# Mutations in a nanobody modelled against a GmrSD N-terminal domain protein

The target was a GmrSD restriction endonuclease N-terminal domain-containing protein from Hyphomicrobiales, possibly represented here by a single domain.

Target sequence: MTDLFTALEDSDVVAQVVDEARREARYIVTDFTFEIITTKFREEAESEGDIYVPDYQRKLAWTEAQQSYLIESLILRYPIPPLFFYDIRGRLEIVDGTQRVRSMVRFARGDLALQKLEKLDILNGFHFDQLPEPVRLRLNNTPVRAFVLDDATEAGLRADLFRRLKHVRPDASGRRSSQRCIQRRLHGFDCGMCRI

Starting nanobody: QVQLVESGGGLVQAGGSLRLSCAASERTLSDYNMGWFRQAPGKEREFVAAINADGGFTDYADSVKGRFTISRDNNKNTISLQMNSLKPEDTAVYYCAADRFADFPEGLEYADHWGQGTQVTVSS

The site comprised a target loop and helix spanning Arg58 to Ser73, together with Ile80, Pro81, Asp96 to Arg100, Lys116, Glu118 and the region around His167. Numbering is sequential along each chain rather than by an antibody scheme, and residues belong to the nanobody unless assigned to the target. Every structure was modelled, and every binding outcome was predicted from that model rather than measured.

## Tyr32Asn, Asn52Glu and Tyr110Glu

The design carrying Tyr32Asn, Asn52Glu and Tyr110Glu ranked far lower than the starting nanobody. Tyr32 in CDR1 had only grazed the target, but Asn52 in CDR2 had hydrogen-bonded to the backbone of target Ala61, and Tyr110 in CDR3 had rested against target Phe162, Lys166 and His167. Glutamate offers neither an amide donor nor a ring, although the variant could not be placed reliably enough to confirm that explanation.

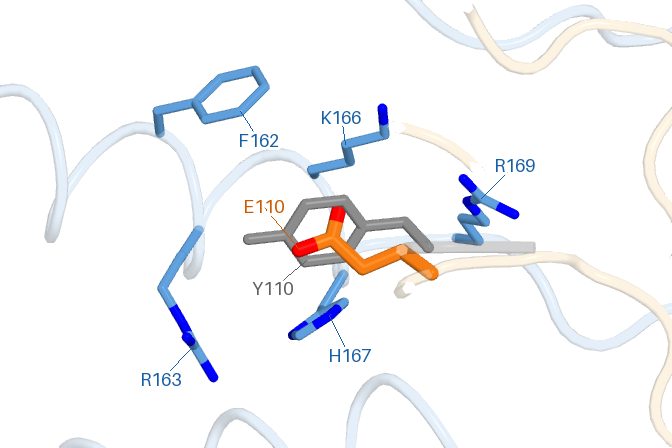
Tyr110Glu near target Phe162, Lys166 and His167, with the old side chain gray, the new one orange and target residues blue. Dashes in these pictures mark polar contacts in a single prediction; the text goes by what most predictions agree on, which may be fewer bonds.

## Ala53Tyr and Asp103Ser

Ala53Tyr with Asp103Ser was predicted to impair binding severely relative to the start. Ala53 in CDR2 had lain against target Gln66, while Asp103 in CDR3 had hydrogen-bonded to the target backbone from Gly97 to Gln99. No dependable pose emerged, so crowding by tyrosine and loss of the carboxylate remained only possible causes.

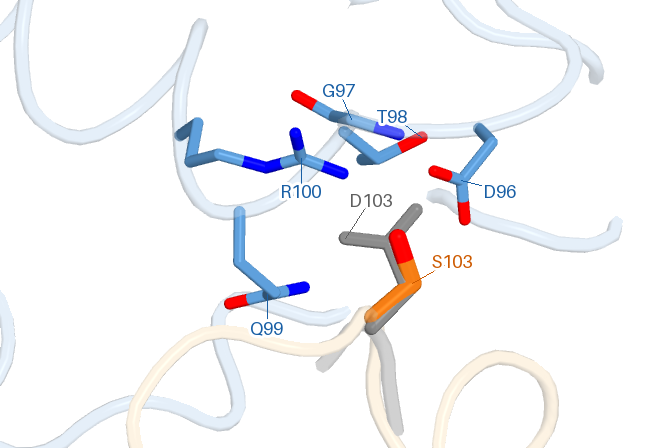
Asp103Ser, overlaid on the earlier pose, beside target Asp96 to Arg100.

## Asn33Asp, Ala53Ser and Arg100Leu

Combining Asn33Asp, Ala53Ser and Arg100Leu gave a design that ranked lower than the start. Asp33 in CDR1 kept the hydrogen bond to target Gln66 and added one to target Trp62, while Ser53 bonded to target Thr63 and Gln66. In CDR3, however, Leu100 scarcely reached target Tyr69, which arginine had engaged through packing and a hydrogen bond. That loss may have outweighed the polar gains.

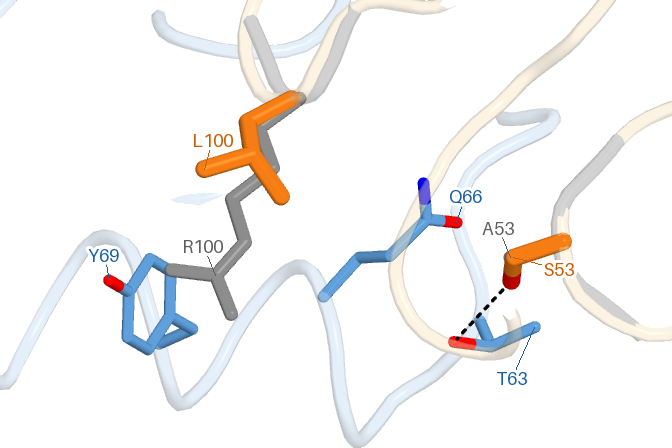
Arg100Leu and Ala53Ser near target Thr63, Gln66 and Tyr69, with the old binder overlaid on the new pose.

## Asn52Phe, Tyr110Arg and Asp112Ser

With Asn52Phe, Tyr110Arg and Asp112Ser, the nanobody ranked far below the start. Its position on the target was uncertain. The mutations removed the amide that had bonded to target Ala61, the ring beside target His167 and the CDR3 salt bridge to target Arg169, any of which could have mattered.

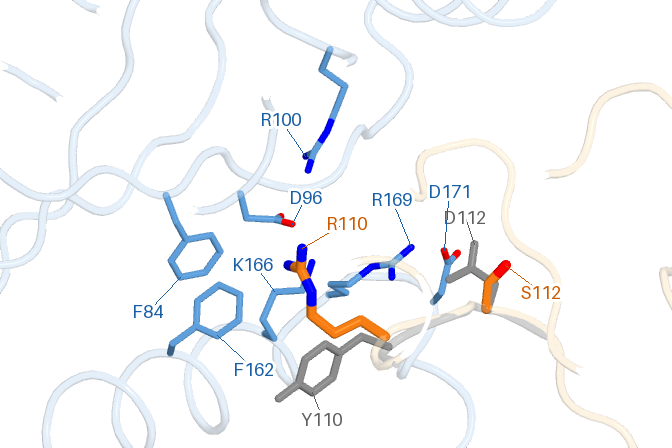
Tyr110Arg and Asp112Ser, overlaid on the earlier pose, near target Phe162, Lys166 and Arg169.

## Asn33Asp, Ala53Gly and Arg100Leu

Asn33Asp, Ala53Gly and Arg100Leu together were predicted to impair binding compared with the start. Asp33 again bonded to target Trp62 and Gln66, and Gly53 made little contact. In a shifted pose, Leu100 lay against target Tyr69 without hydrogen bonding, and the Ala102 backbone lost its bond to target Trp62. Neither glycine nor serine at position 53 thus compensated for the other two mutations.

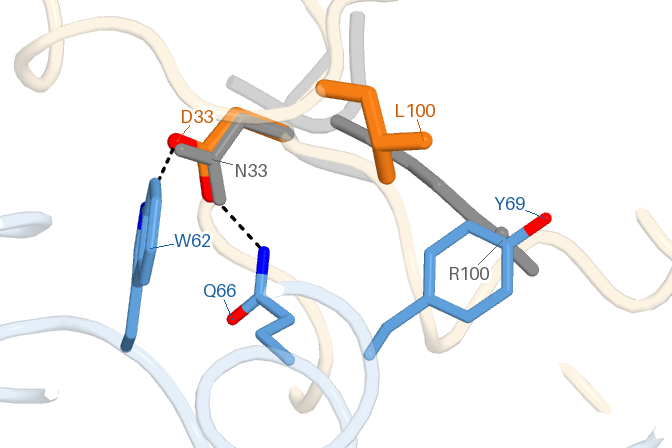
Arg100Leu and Asn33Asp near target Trp62, Gln66 and Tyr69, with the old binder overlaid on the new pose.

## Thr58Ile, Phe101Met and Asp103Glu

The design carrying Thr58Ile, Phe101Met and Asp103Glu ranked higher than the start and became the best design so far. Asp103 had sat near the like charge of target Asp96. As the pose shifted, the longer glutamate reached a salt bridge with target Arg100 and bonded to the backbone of target Gln99 and Arg100, a plausible source of the gain.

Met101 in CDR3 retained the hydrophobic contacts with target Trp62, Tyr69, Leu70 and Ile80, though not Pro81, while position 58 in CDR2 made no lasting contact before or after. Asp31 gained a salt bridge to target Lys116, and the nanobody's Arg100 exchanged its hydrogen bond to target Tyr69 for one from its backbone to target Gln66.

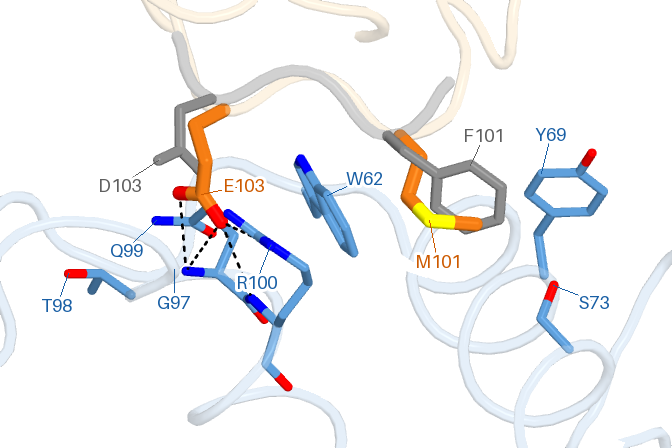
Asp103Glu and Phe101Met near target Trp62, Tyr69 and Gly97 to Arg100, with the old binder overlaid on the new pose.

## Phe57Asp and Phe104Thr

Adding Phe57Asp and Phe104Thr was predicted to improve binding, and both were carried forward. Phe57 in CDR2 had covered target Lys59 and Ala61, whereas aspartate lay against target Leu60 and hydrogen-bonded to the target Ala61 backbone. Phe104 in CDR3 had by then no persistent contact, and threonine merely brushed target Leu60. Asn33, Ala50 and Asn52 also settled against that leucine, suggesting that smaller side chains let the target loop fit more closely.

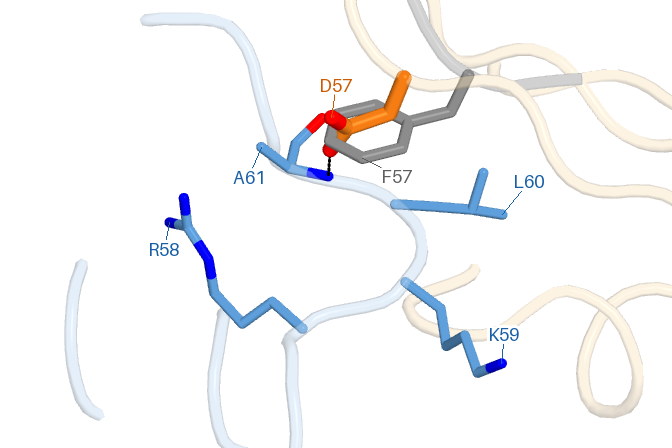
Phe57Asp beside target Arg58 to Ala61.

## Asn52Val and Thr104Trp

Asn52Val with Thr104Trp ranked far lower than the best design so far. Valine preserved contact with target Leu60 but could not reproduce asparagine's bond to the target Ala61 backbone. Trp104 reached target Lys59, yet the pose moved and Asp57 also lost its bond to target Ala61. Added nonpolar surface apparently did not replace these hydrogen bonds.

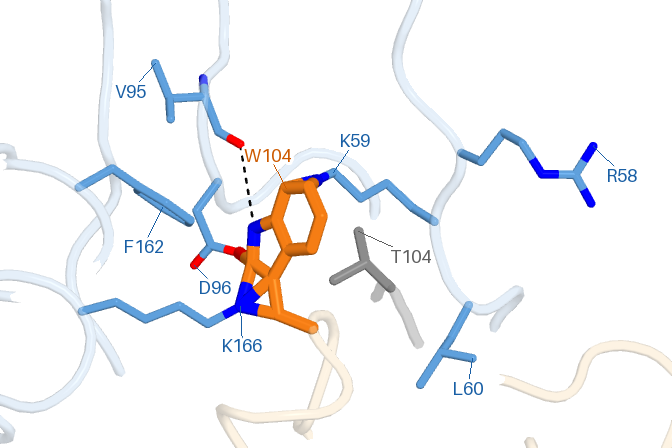
Thr104Trp near target Arg58, Lys59 and Leu60.

## Asn33Asp and Arg100Leu

Introduced into the best design so far, Asn33Asp and Arg100Leu were predicted to impair binding greatly. Position 33 kept its contacts, and Leu100 stayed against target Tyr69, but the salt bridge that arginine had by then formed with target Glu118 disappeared. Met101 also parted from target Leu70. These losses may have counted for more than the new bonds between Glu103 and the target backbone.

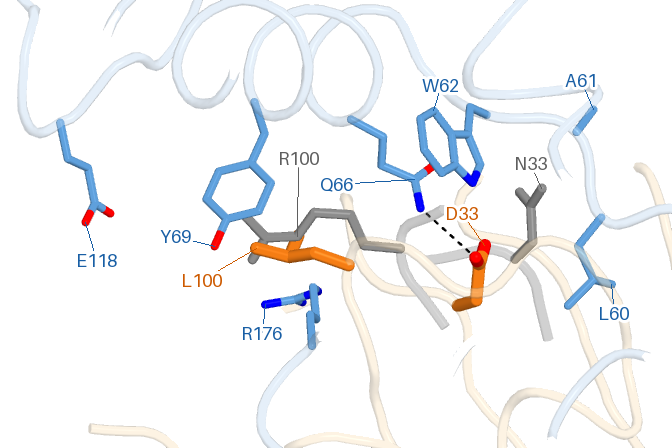
Asn33Asp and Arg100Leu near target Leu60, Gln66, Tyr69 and Glu118.

## Asp31Thr and Leu108Ile

The Asp31Thr and Leu108Ile design ranked lower than the best design so far. Threonine in CDR1 gave up both the salt bridge to target Lys116 and the backbone hydrogen bond to target Gln66. Ile108 in CDR3 touched target Leu60 as leucine had, making position 31 the likelier cause, although the pose also changed.

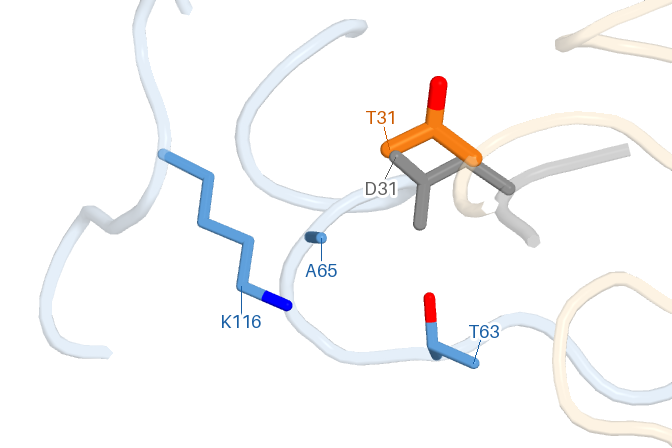
Asp31Thr near target Thr63, Ala65 and Lys116.

## Asn33Thr and Asp54Leu

With Asn33Thr and Asp54Leu, the nanobody ranked higher and replaced the best design so far. Thr33 preserved the hydrogen bond to target Gln66, and Leu54 in CDR2 lay against target Thr63 as aspartate had, perhaps at a lower cost in shedding water. In the adjusted pose, Asp31 bonded to target Thr63, Met101 contacted target Ile80, and Glu103 regained its bond to the target Arg100 backbone. These gains may have offset reduced packing of positions 33, 105 and 108 against target Leu60.

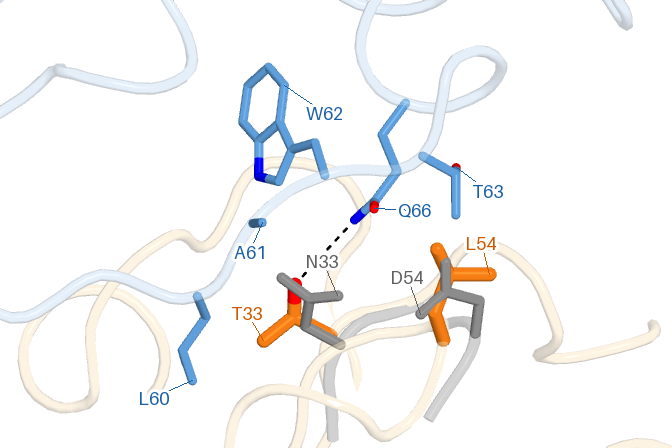
Asn33Thr and Asp54Leu near target Leu60, Thr63 and Gln66.

## Ala53Ser and Asp57Asn

Relative to this updated design, Ala53Ser and Asp57Asn were predicted to impair binding. Serine added a hydrogen bond to target Gln66, which alanine had only skimmed, and Asn57 retained aspartate's interactions with target Leu60 and Ala61. The pose shifted, but the contacts did not explain the outcome.

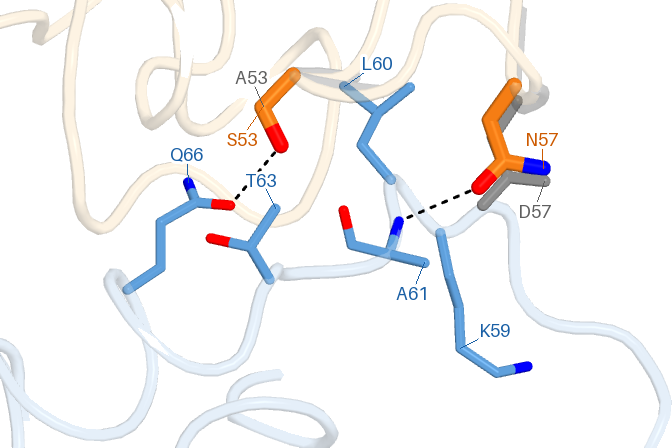
Asp57Asn and Ala53Ser near target Leu60, Ala61, Thr63 and Gln66.

## Arg100Leu and Tyr110Glu

Pairing Arg100Leu with Tyr110Glu produced a design that ranked lower than the best design so far. Glu110 still touched target His167 but lacked tyrosine's hydrogen bond to it. Leu100 kept the contacts with target Gln66 and Tyr69, while neighbouring Met101 again lost target Leu70. Either loss could have contributed.

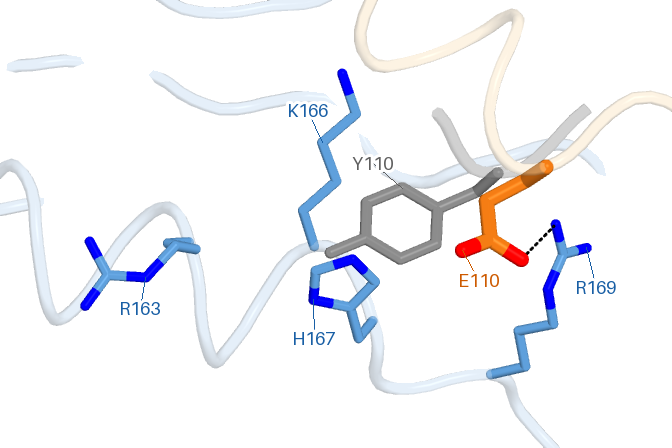
Tyr110Glu near target Lys166, His167 and Arg169.

## Asn52Trp and Tyr110Asp

Asn52Trp and Tyr110Asp were predicted to impair binding by the best design so far. Tryptophan lay against target Arg58, and positions 52 and 57 both lost their hold on target Leu60 and Ala61, possibly because the large ring displaced CDR2. The short Asp110 lost target His167 and found no stable partner.

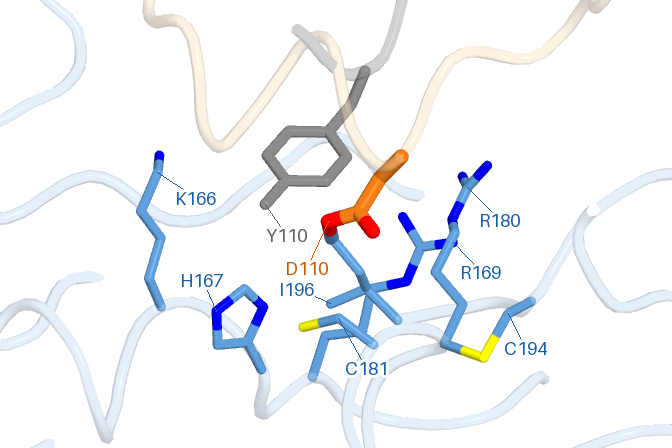
Tyr110Asp with target Lys166, His167 and Arg169.

## Arg100Tyr and Met101Tyr

The design bearing Arg100Tyr and Met101Tyr ranked far below the best design so far. Tyr100 maintained contact with target Gln66 and Tyr69. Tyr101 kept target Trp62 and Leu70 and bonded to target Ser73, but lost target Tyr69 and Ile80. Since phenylalanine had reached both, the added hydroxyl or the adjacent new ring may have disturbed the fit in this hydrophobic patch.

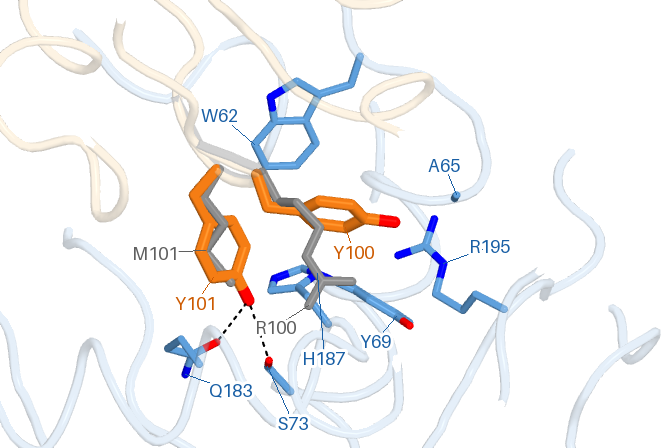
Met101Tyr and Arg100Tyr near target Trp62, Tyr69 and Ser73, with the old binder overlaid on the new pose.

## Tyr32Thr, Arg100Leu and Gly107Val

Together, Tyr32Thr, Arg100Leu and Gly107Val were predicted to impair binding markedly against the best design so far. Contacts at positions 32 and 100 were unchanged, and position 107 in CDR3 remained peripheral. The effect seemed indirect: Arg27 in CDR1 lost its salt bridge to target Glu118 and Met101 left target Leu70, although the Glu106 backbone gained a bond to target Lys166.

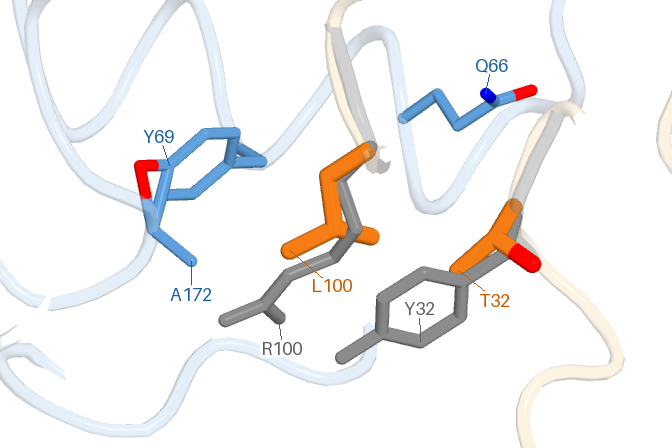
Arg100Leu and Tyr32Thr near target Gln66 and Tyr69, with the old binder overlaid on the new pose.

## Arg100Ser and Glu103Ile

Arg100Ser with Glu103Ile ranked far lower than the best design so far and yielded no reliable pose. Glu103 had bonded to the target backbone from Thr98 to Arg100 and paired with the charge of target Arg100, neither of which an isoleucine side chain can do. Ser100 probably also offered less surface to target Tyr69.

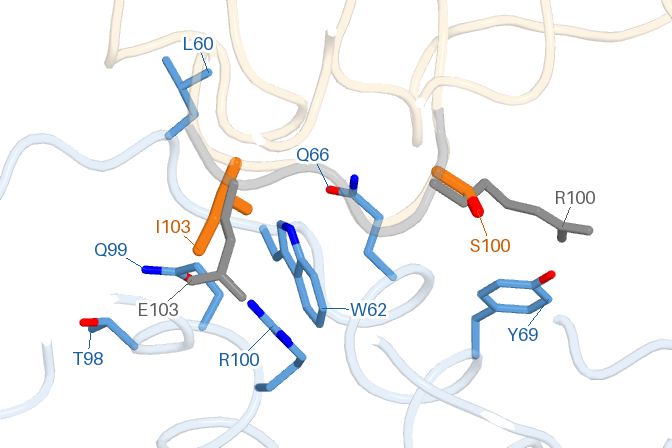
Glu103Ile and Arg100Ser, overlaid on the earlier pose, near target Tyr69 and Thr98 to Arg100.

## Asp31Ser, Arg100His and Pro105Phe

Applied to the best design so far, Asp31Ser, Arg100His and Pro105Phe were predicted to impair binding severely. They removed the charge paired with target Lys116, altered the side chain beside target Tyr69, and replaced a proline near target Leu60 that may have shaped CDR3. Without a trustworthy pose, the cause stayed unresolved.

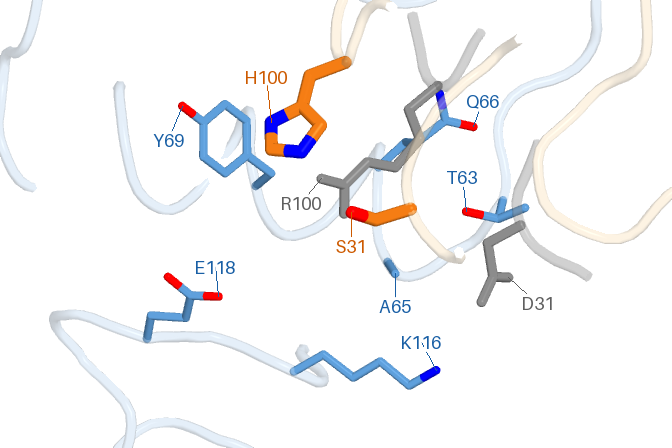
Arg100His and Asp31Ser near target Gln66, Tyr69 and Lys116.

## The final design and the target's preferences

The best design overall carried Asn33Thr, Asp54Leu, Phe57Asp, Thr58Ile, Phe101Met, Asp103Glu and Phe104Thr. It ranked far higher than the start, and its interface was predicted with confidence.

Final sequence: QVQLVESGGGLVQAGGSLRLSCAASERTLSDYTMGWFRQAPGKEREFVAAINALGGDIDYADSVKGRFTISRDNNKNTISLQMNSLKPEDTAVYYCAADRMAETPEGLEYADHWGQGTQVTVSS

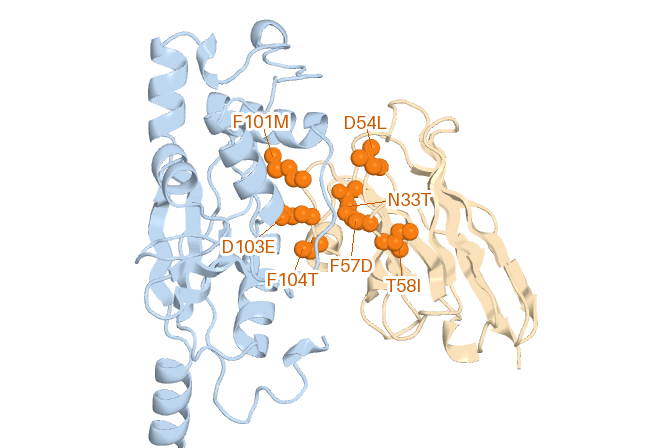
The final complex, with the target pale blue, the nanobody pale orange and side chains that differ from the start as orange spheres.

Because mutations were always made in groups, preferences at single positions remained inferences. In CDR3, the predictions favored glutamate at 103, long enough to engage both the backbone and side chain of target Arg100, and a nonpolar residue such as methionine at 101 against target Trp62, Tyr69, Leu70 and Ile80. They also favored keeping arginine at 100 beside target Tyr69, the Ala102 backbone bond to target Trp62, and tyrosine at 110 beside target His167.

In CDR2, the preferred arrangement used compact polar residues, Asn52 and Asp57, to bond to the target Ala61 backbone, with a small Ala53 and a nonpolar Leu54 near target Thr63. In CDR1, Arg27 and Asp31 complemented the charges of target Glu118 and Lys116, while Thr33 bonded to target Gln66.

The predictions disfavored designs that replaced Asn52 or the nanobody's Arg100, removed the acid at 31 or 103, put a charge at 110, or placed tyrosine at 53 or 101. New hydrogen bonds alone did not ensure better predicted binding.